# Minibinder substitutions against an AraC effector-binding domain-containing protein

The starting design was a 63-residue, four-helix minibinder that sat against a helix and nearby loops and strands of its target, an AraC effector-binding domain-containing protein from Methanobacteriales. All structures and binding effects described here were computed, and none were measured.

Target sequence: MRNLDKFLSLEVDKINGEVFMEISEKMVEGIRVAYIECRGSYERIPEYISEVAGWVLKNGLQMTGRVYGTYYNTPEEVDEEELLYEIGVSIAGEAEADERVKIKNLPSHRVIAALHEGPYTEVGPVIHALIEYAMENGYEITGPVTEVYLNSPLEVDESELLTEVQIPVKRSE

Starting binder sequence: MSLEEIIEEVKDEEMAEQFVFAIGFGRLSPEKKEEILEILRQFLRGEKTAEETLEEILKVLRR

Folding the sequences together gives this model.
């Protein structure tokens, strides 16, 4: 069984009618990334992924498999045109940033995480569930939400997209 | 940069392999990977345009 197949399972809490999702705590290893700063509709995320991946290819760098977005505000806070986020890919080796594509090291850190299946624009309920879980279980949220894109929008319909939603945390204790 | 424009930048087999890795997020089945690599080899040999190459690749990806 591939790791992606493990993320397709959902349990329904029939007692109160809510969908129960599996939430996990784990360490995310540090990676080096190439990324772009993005504004506006989440519908353009596949275009942004292609832009940064194309840049990596054109510059002879090696992608190492992580494709992600980190989100600095939410649709509940701002109009669509003012959504701010970064889209990036993990790389190996040395790279020089340019005016559009930047390079940074992301440190290892602890997250709580859950799987979202469906369009990128519908990720909100998973984020809310993770925030509620953090508050109920003594976690302190330490940074913005990161989404790891587990399959390619070029390969599947929006309803089959798989995204791991991660919220960085530390225990209050 | 569009996918068609990215295909125009594929100049050799090594770049073709990196392109295939990128469009599948490193997770394409071996069957799809090999099919797409062969399409890109035909492009590198001048047998088709970047536009035709993209159309064929998208069909394989969506299968």

The binder's second helix laid M15 on target L57, F21 along M63, T64 and G65, and A22 on M63. Binder I23 made a backbone hydrogen bond to target S152. In the following loop, F25 nestled among target I49, V67, Y149, N151, S152 and P153, while R27 lay against target L150 and hydrogen-bonded to its backbone. Binder I6 rested on target G54, and binder L3, I23 and L61 gathered around target L154. Salt bridges joined binder K32 to target E155 and binder R62 to target D157.

Each candidate was made from the running best, initially the starting design. All substitutions were in the binder.

1. Against the running best, the F25S and R62F variant lost heavily on predicted affinity. It could not be placed reliably on the target. Serine removed the ring that had sat among target I49, V67 and Y149, and phenylalanine could not replace the salt bridge to target D157. Either loss could have been responsible.

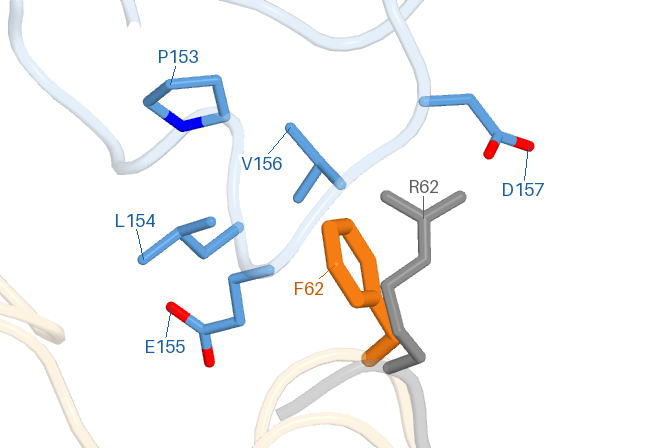
R62F overlaid on the earlier pose, with the old side chain gray, the new one orange and target residues P153 to D157 blue. Throughout, dashed lines are the polar contacts of just the one model drawn; the description keeps to bonds found in a majority of the models.

2. By the model's reckoning, the F19G, A22E and L28K variant was a far weaker binder than the running best. No dependable binding mode emerged. Binder F19 and L28 had only grazed target L57 and E155, respectively. Glycine may have destabilized the second helix, and glutamate may have been a poor neighbor for the nonpolar target M63.

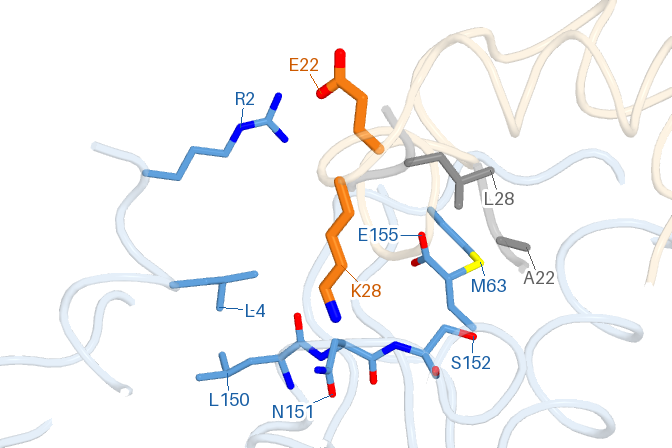
A22E and L28K overlaid on the earlier pose, with target residues including M63, L150 and E155.

3. The predicted binding verdict for M1Q, Q18S and L28Y was much worse. The original residues had made only light contact: M1 with target K58, Q18 with target L57 and L61 to M63, and L28 with target E155. The variant's placement was uncertain, and those faint contacts did not explain so large a drop.

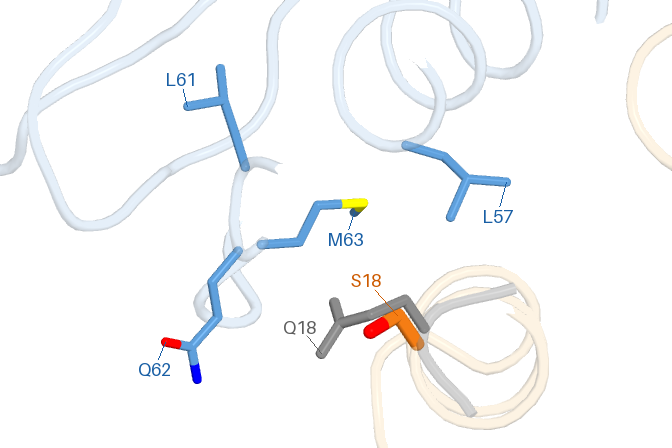
Q18S overlaid on the earlier pose, beside target L57, L61, Q62 and M63.

4. With A22L, F25Y and L61A, the modelled complex seemed far more tightly bound, and this candidate became the running best. Binder L22 rested on target A53, where alanine had met M63. Y25 kept the phenylalanine's neighbors, and A61 only brushed target L154 and E155. Elsewhere, binder Q18, L28 and L58 settled onto target L57, E155 and L154, respectively, while I23 came off L154. These shifts suggested a better-seated interface, although the gain could not be divided among the substitutions.

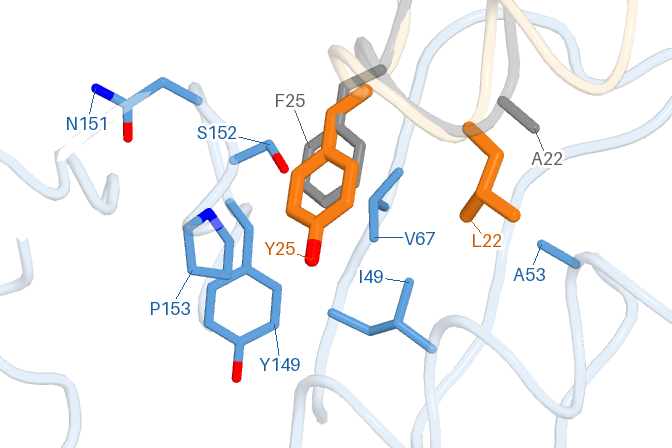
F25Y and A22L, with target residues including I49, A53, V67 and Y149.

5. Against the running best, the F21L and Y25F variant lost by a wide margin on computed affinity. Binder L21 still met target M63 but no longer reached G65, F25 lost target P153, and Q18 left target L57. Leucine probably covered the target loop less well than a flat ring, though removing the tyrosine hydroxyl may also have contributed.

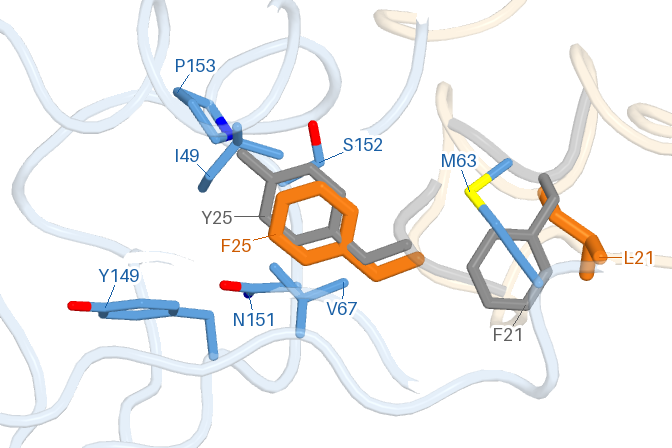
Y25F and F21L, with target residues including I49, M63, Y149 and P153.

6. By the model's reckoning, the I23V variant was a stronger binder than the running best, and it was carried forward. Valine kept the backbone hydrogen bond to target S152, a bond that does not require a particular side chain. Being one carbon smaller may have eased the fit, but the contacts showed no clear cause.

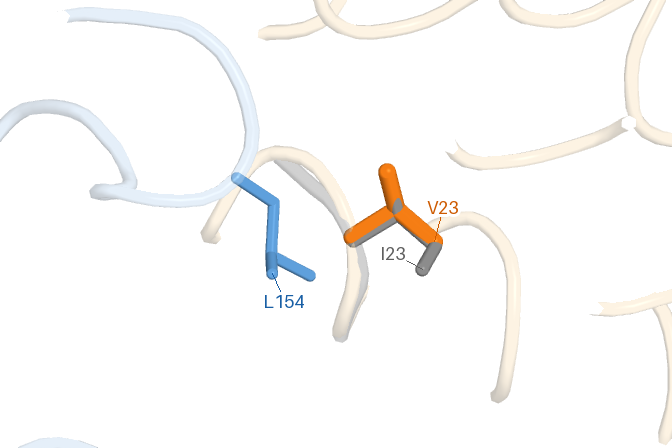
I23V beside target L154.

7. For Q18N, the computed verdict was that binding worsened. Binder Q18 had lain against target L57 and Q62 and hydrogen-bonded to the M63 backbone. Asparagine kept that bond and the L57 contact, traded Q62 for M63 as a packing partner, and added a bond to the target L61 backbone. The extra hydrogen bond brought no net benefit, perhaps because glutamine's length suited the gap better.

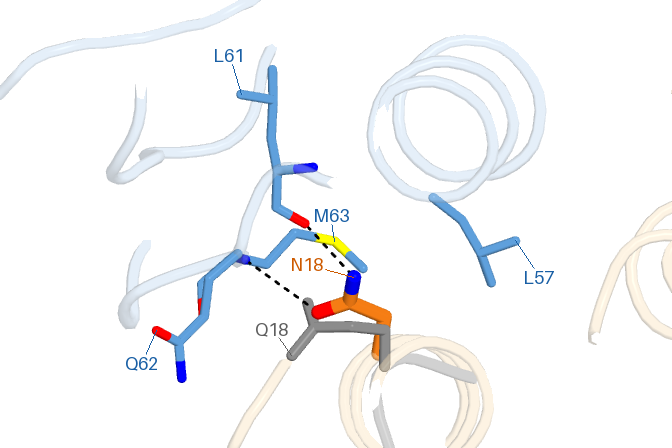
Q18N with target L57, L61, Q62 and M63.

8. With Y25F alone, the predicted complex seemed more loosely bound. Both rings touched target I49, V67, Y149 and N151 to P153, so the contacts did not account for the difference. This reversal did isolate the hydroxyl as useful, possibly because it suited the partly polar rim of the site.

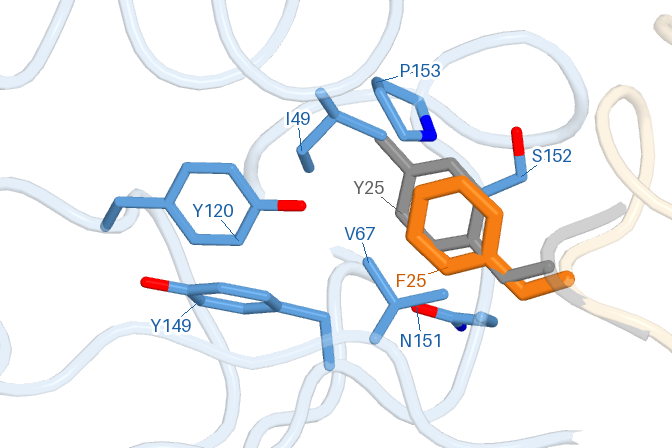
Y25F among target I49, V67, Y120, Y149 and N151 to P153.

9. The F21L and L22A variant fell far behind the running best on predicted affinity. Binder F21 had spanned target M63 to G65, and L22 had rested on target A53. With both shortened, no convincing arrangement was found, plausibly because the second helix offered too little nonpolar surface. As in candidate 5, the effect of F21L could not be separated from its partner's.

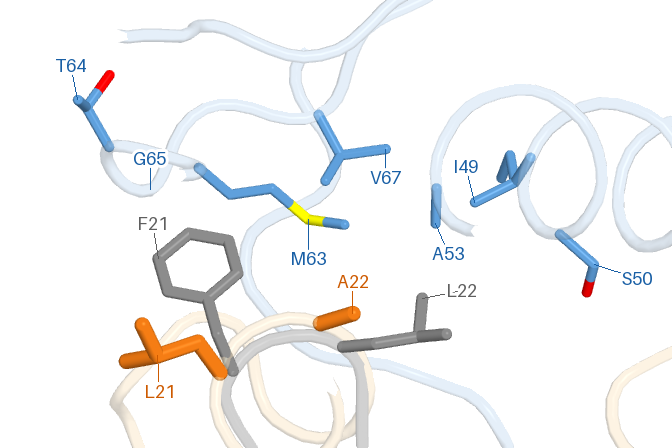
F21L and L22A, with target residues including A53, M63, T64 and G65.

10. The model rated the Q18I and K32Q variant a much weaker binder than the running best. Its position on the target was unresolved. Isoleucine lacked the amide that had bonded to the target M63 backbone, and neutral glutamine could not keep the salt bridge to target E155, so polar anchors in separate regions were probably lost together.

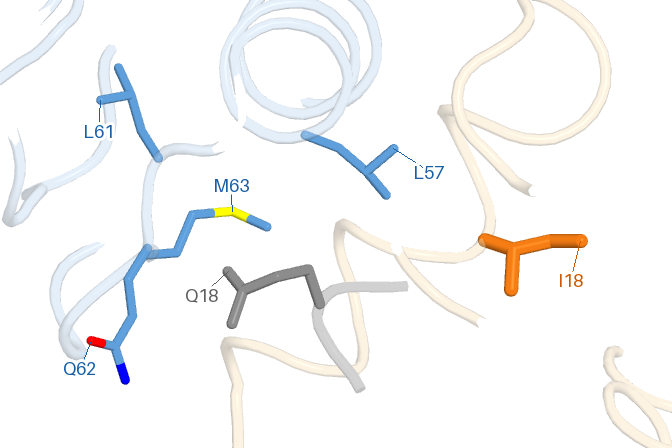
Q18I overlaid on the earlier pose, with target L57, L61, Q62 and M63.

11. With M15G, L22Y and R62K in the binder, the verdict on predicted binding was sharply worse. G15 scarcely reached target L57, while the bulky Y22 spread from target A53 onto I49, S50 and L154. Binder R62 had bonded to the backbones of target P153 and V156 and paired with D157. Lysine kept only the P153 bond and leaned on L154. Arginine's branched head probably served this loop better than charge alone, although a loosened helix or crowding by tyrosine could also have mattered.

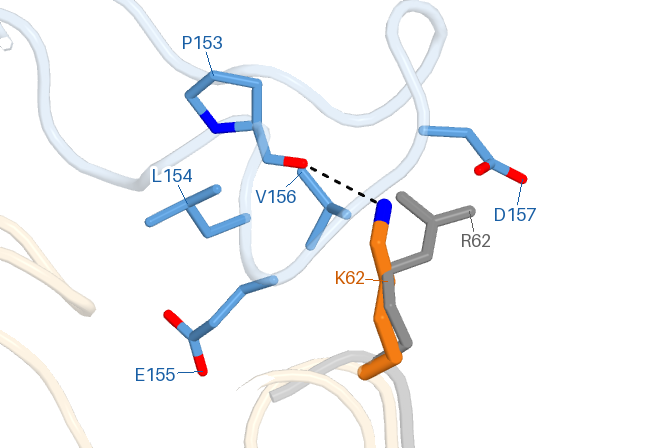
R62K beside target P153, L154, E155, V156 and D157.

12. With I6L, Q18I and L44F, the computed complex seemed far more loosely bound. The binder had no trustworthy placement. Its I6 had rested on target S50 and G54, whereas its L44 had made no consistent target contact. Loss of the Q18 amide was again a suspect, but a changed fit at the other positions could not be excluded.

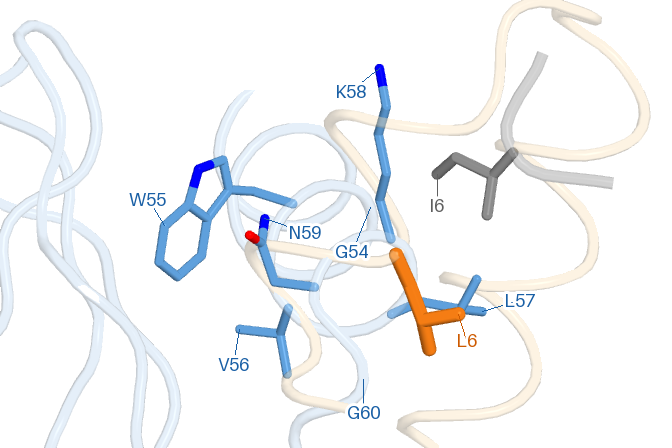
I6L overlaid on the earlier pose, with target G54 to G60.

13. Against the running best, Q18I alone lost heavily on expected affinity. It too left the binding mode undefined, showing that this substitution sufficed without its companions from candidates 10 and 12. Isoleucine, nonpolar and branched close to the backbone, presumably could not reproduce glutamine's fit along target L57 and Q62 or its hydrogen bond to M63.

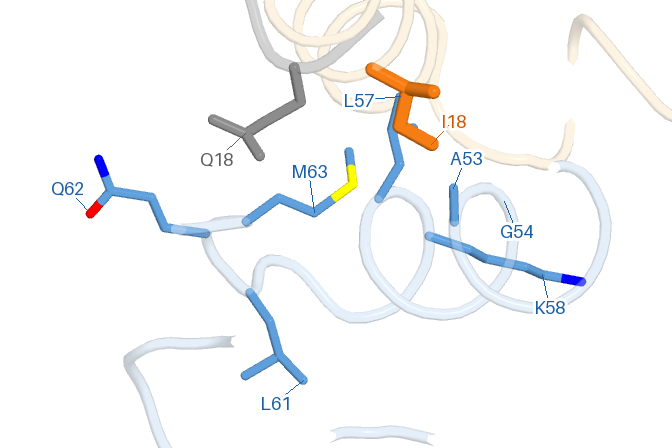
Q18I overlaid on the earlier pose, with target residues including A53, L57, Q62 and M63.

14. By the model's reckoning, the F19V variant bound more weakly than the running best. Both side chains only skimmed target L57, yet binder L3, E9 and Q18 lost their contacts with target L154, K58 and L57, respectively. The phenylalanine may therefore have acted indirectly, holding the first two helices in position.

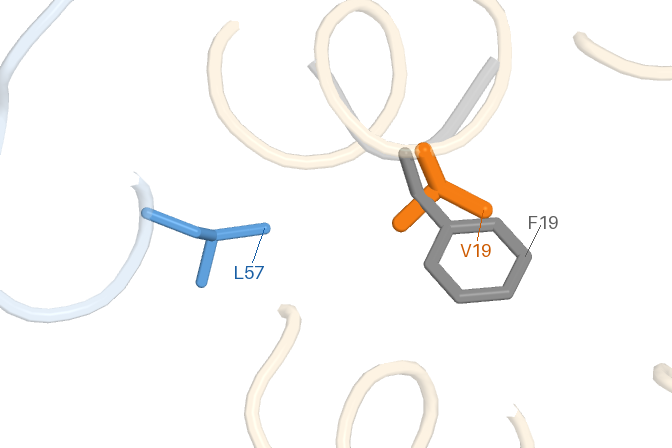
F19V beside target L57.

15. For R27E and L28I, the predicted verdict was improved binding, and the pair joined the running best. Binder R27 had lain against target L150, whereas E27 only brushed L150 and E155. I28 kept leucine's contact with target E155. No new close contact explained the gain, and neither loop substitution could be credited separately.

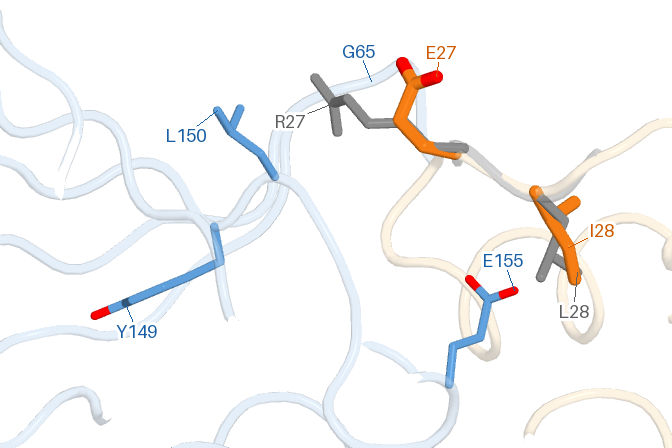
R27E and L28I with target G65, Y149, L150 and E155.

16. With L3F, L22A and I28K, the modelled complex seemed much less tightly bound. Binder L3, L22 and I28 had rested on target L154, A53 and E155, respectively, and the variant found no reliable seat. Lysine might have paired with the acidic E155, but any such benefit was apparently outweighed by the disturbed packing.

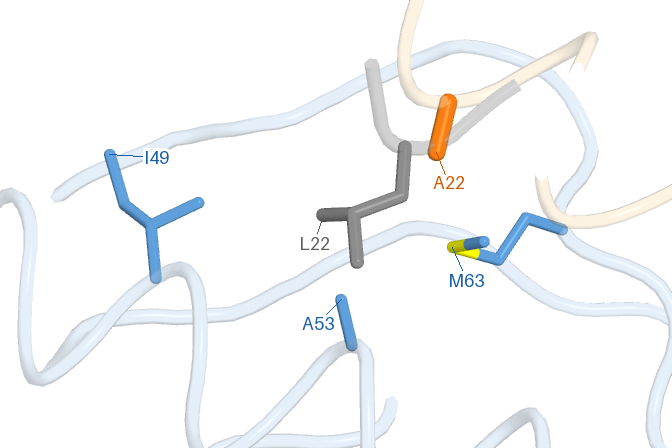
L22A with target I49, A53 and M63.

17. The I6H and M15L variant trailed the running best badly on predicted affinity. Its bound geometry remained uncertain. Binder I6 had covered target S50 and G54, where the lack of a glycine side chain lets a partner approach the helix closely. A polar histidine ring may have fitted poorly there, or leucine may have lacked methionine's reach toward target L57.

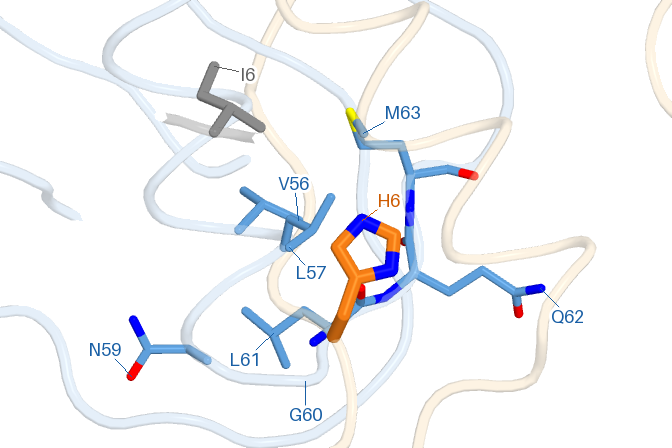
I6H overlaid on the earlier pose, with target residues including V56, L57 and M63.

18. The model judged the E27I variant a far weaker binder than the running best. It yielded no credible placement, although E27 had made only glancing contact with target L150 and E155. The contacts left this unexplained. Since arginine and glutamate had both been accommodated, the binder loop may have preferred a flexible polar residue to a branched nonpolar one.

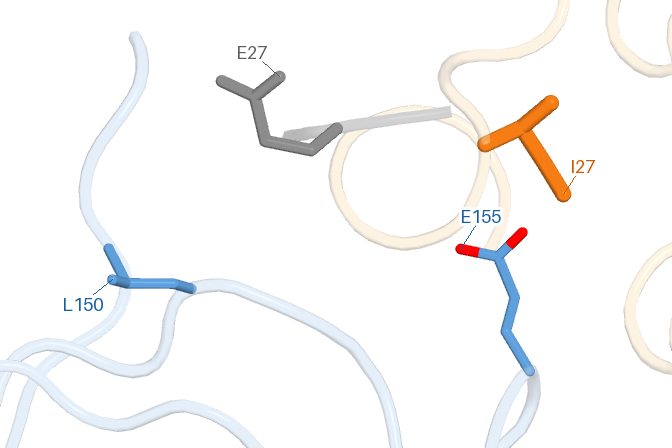
E27I overlaid on the earlier pose, beside target L150 and E155.

19. The computed binding verdict for E9K and Q18M was far worse. The variant could not be positioned with confidence. Binder E9 had lain against target K58, so lysine would have brought like charges together. Methionine offered roughly glutamine's length without its amide for the target M63 backbone. Either change could have caused the decline.

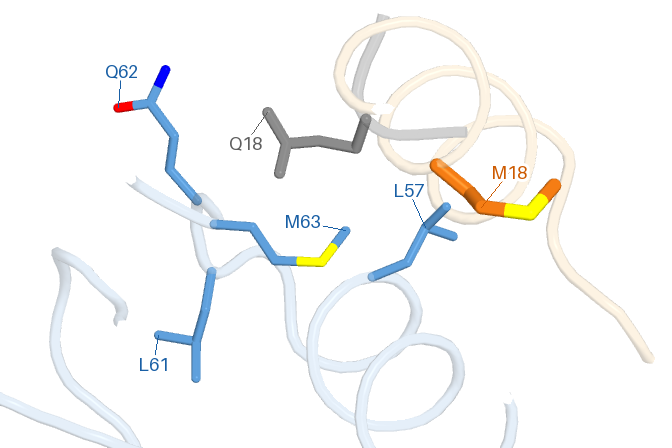
Q18M overlaid on the earlier pose, with target L57, L61, Q62 and M63.

## The final design

Candidate 15 was the best overall, carrying A22L, I23V, F25Y, R27E, L28I and L61A. It was predicted to bind far better than the starting design, with a confidently modelled interface.

Final binder sequence: MSLEEIIEEVKDEEMAEQFVFLVGYGEISPEKKEEILEILRQFLRGEKTAEETLEEILKVARR

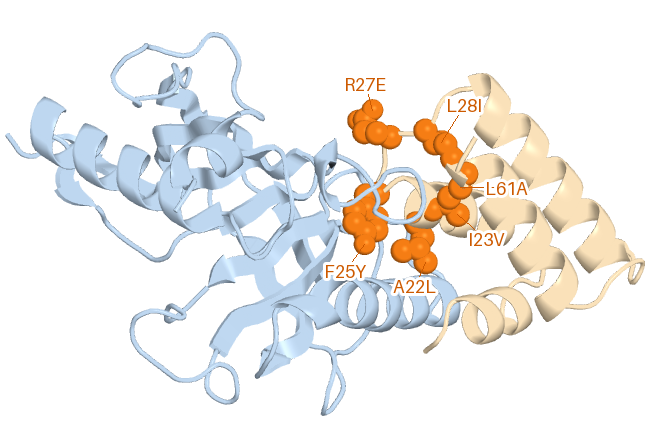
The whole final complex, with the target pale blue, the binder pale orange and side chains that differ from the start as orange spheres.

## What the target wanted from a binder

The predictions favored an interface built on the binder's second helix and the loop after it. Single substitutions gave the clearest guidance. Tyrosine outperformed phenylalanine at position 25, among target I49, V67, Y149 and N151 to P153. Glutamine at 18 supplied an amide for the target M63 backbone, and valine was preferred to isoleucine at 23, beside target S152. Phenylalanine at 19 and a polar residue at 27 mattered despite little direct contact.

Less directly, grouped substitutions and contacts supported an aromatic ring at binder position 21 over target M63 to G65, and leucine at 22 on target A53. They also favored nonpolar I6 and M15 along the target helix, with I28 against target E155. The target's acidic E155 and D157 were matched by binder K32 and R62, the arginine also bonding to the nearby backbone.

The predictions argued against shortening binder Q18 or making it nonpolar, removing the Y25 hydroxyl, shrinking F19 to valine and placing isoleucine at 27. Glycine in the second helix, smaller residues at 21 or 22, lysine at 28 and replacements of K32 or R62 also appeared only in much weaker predicted binders, though always alongside other substitutions.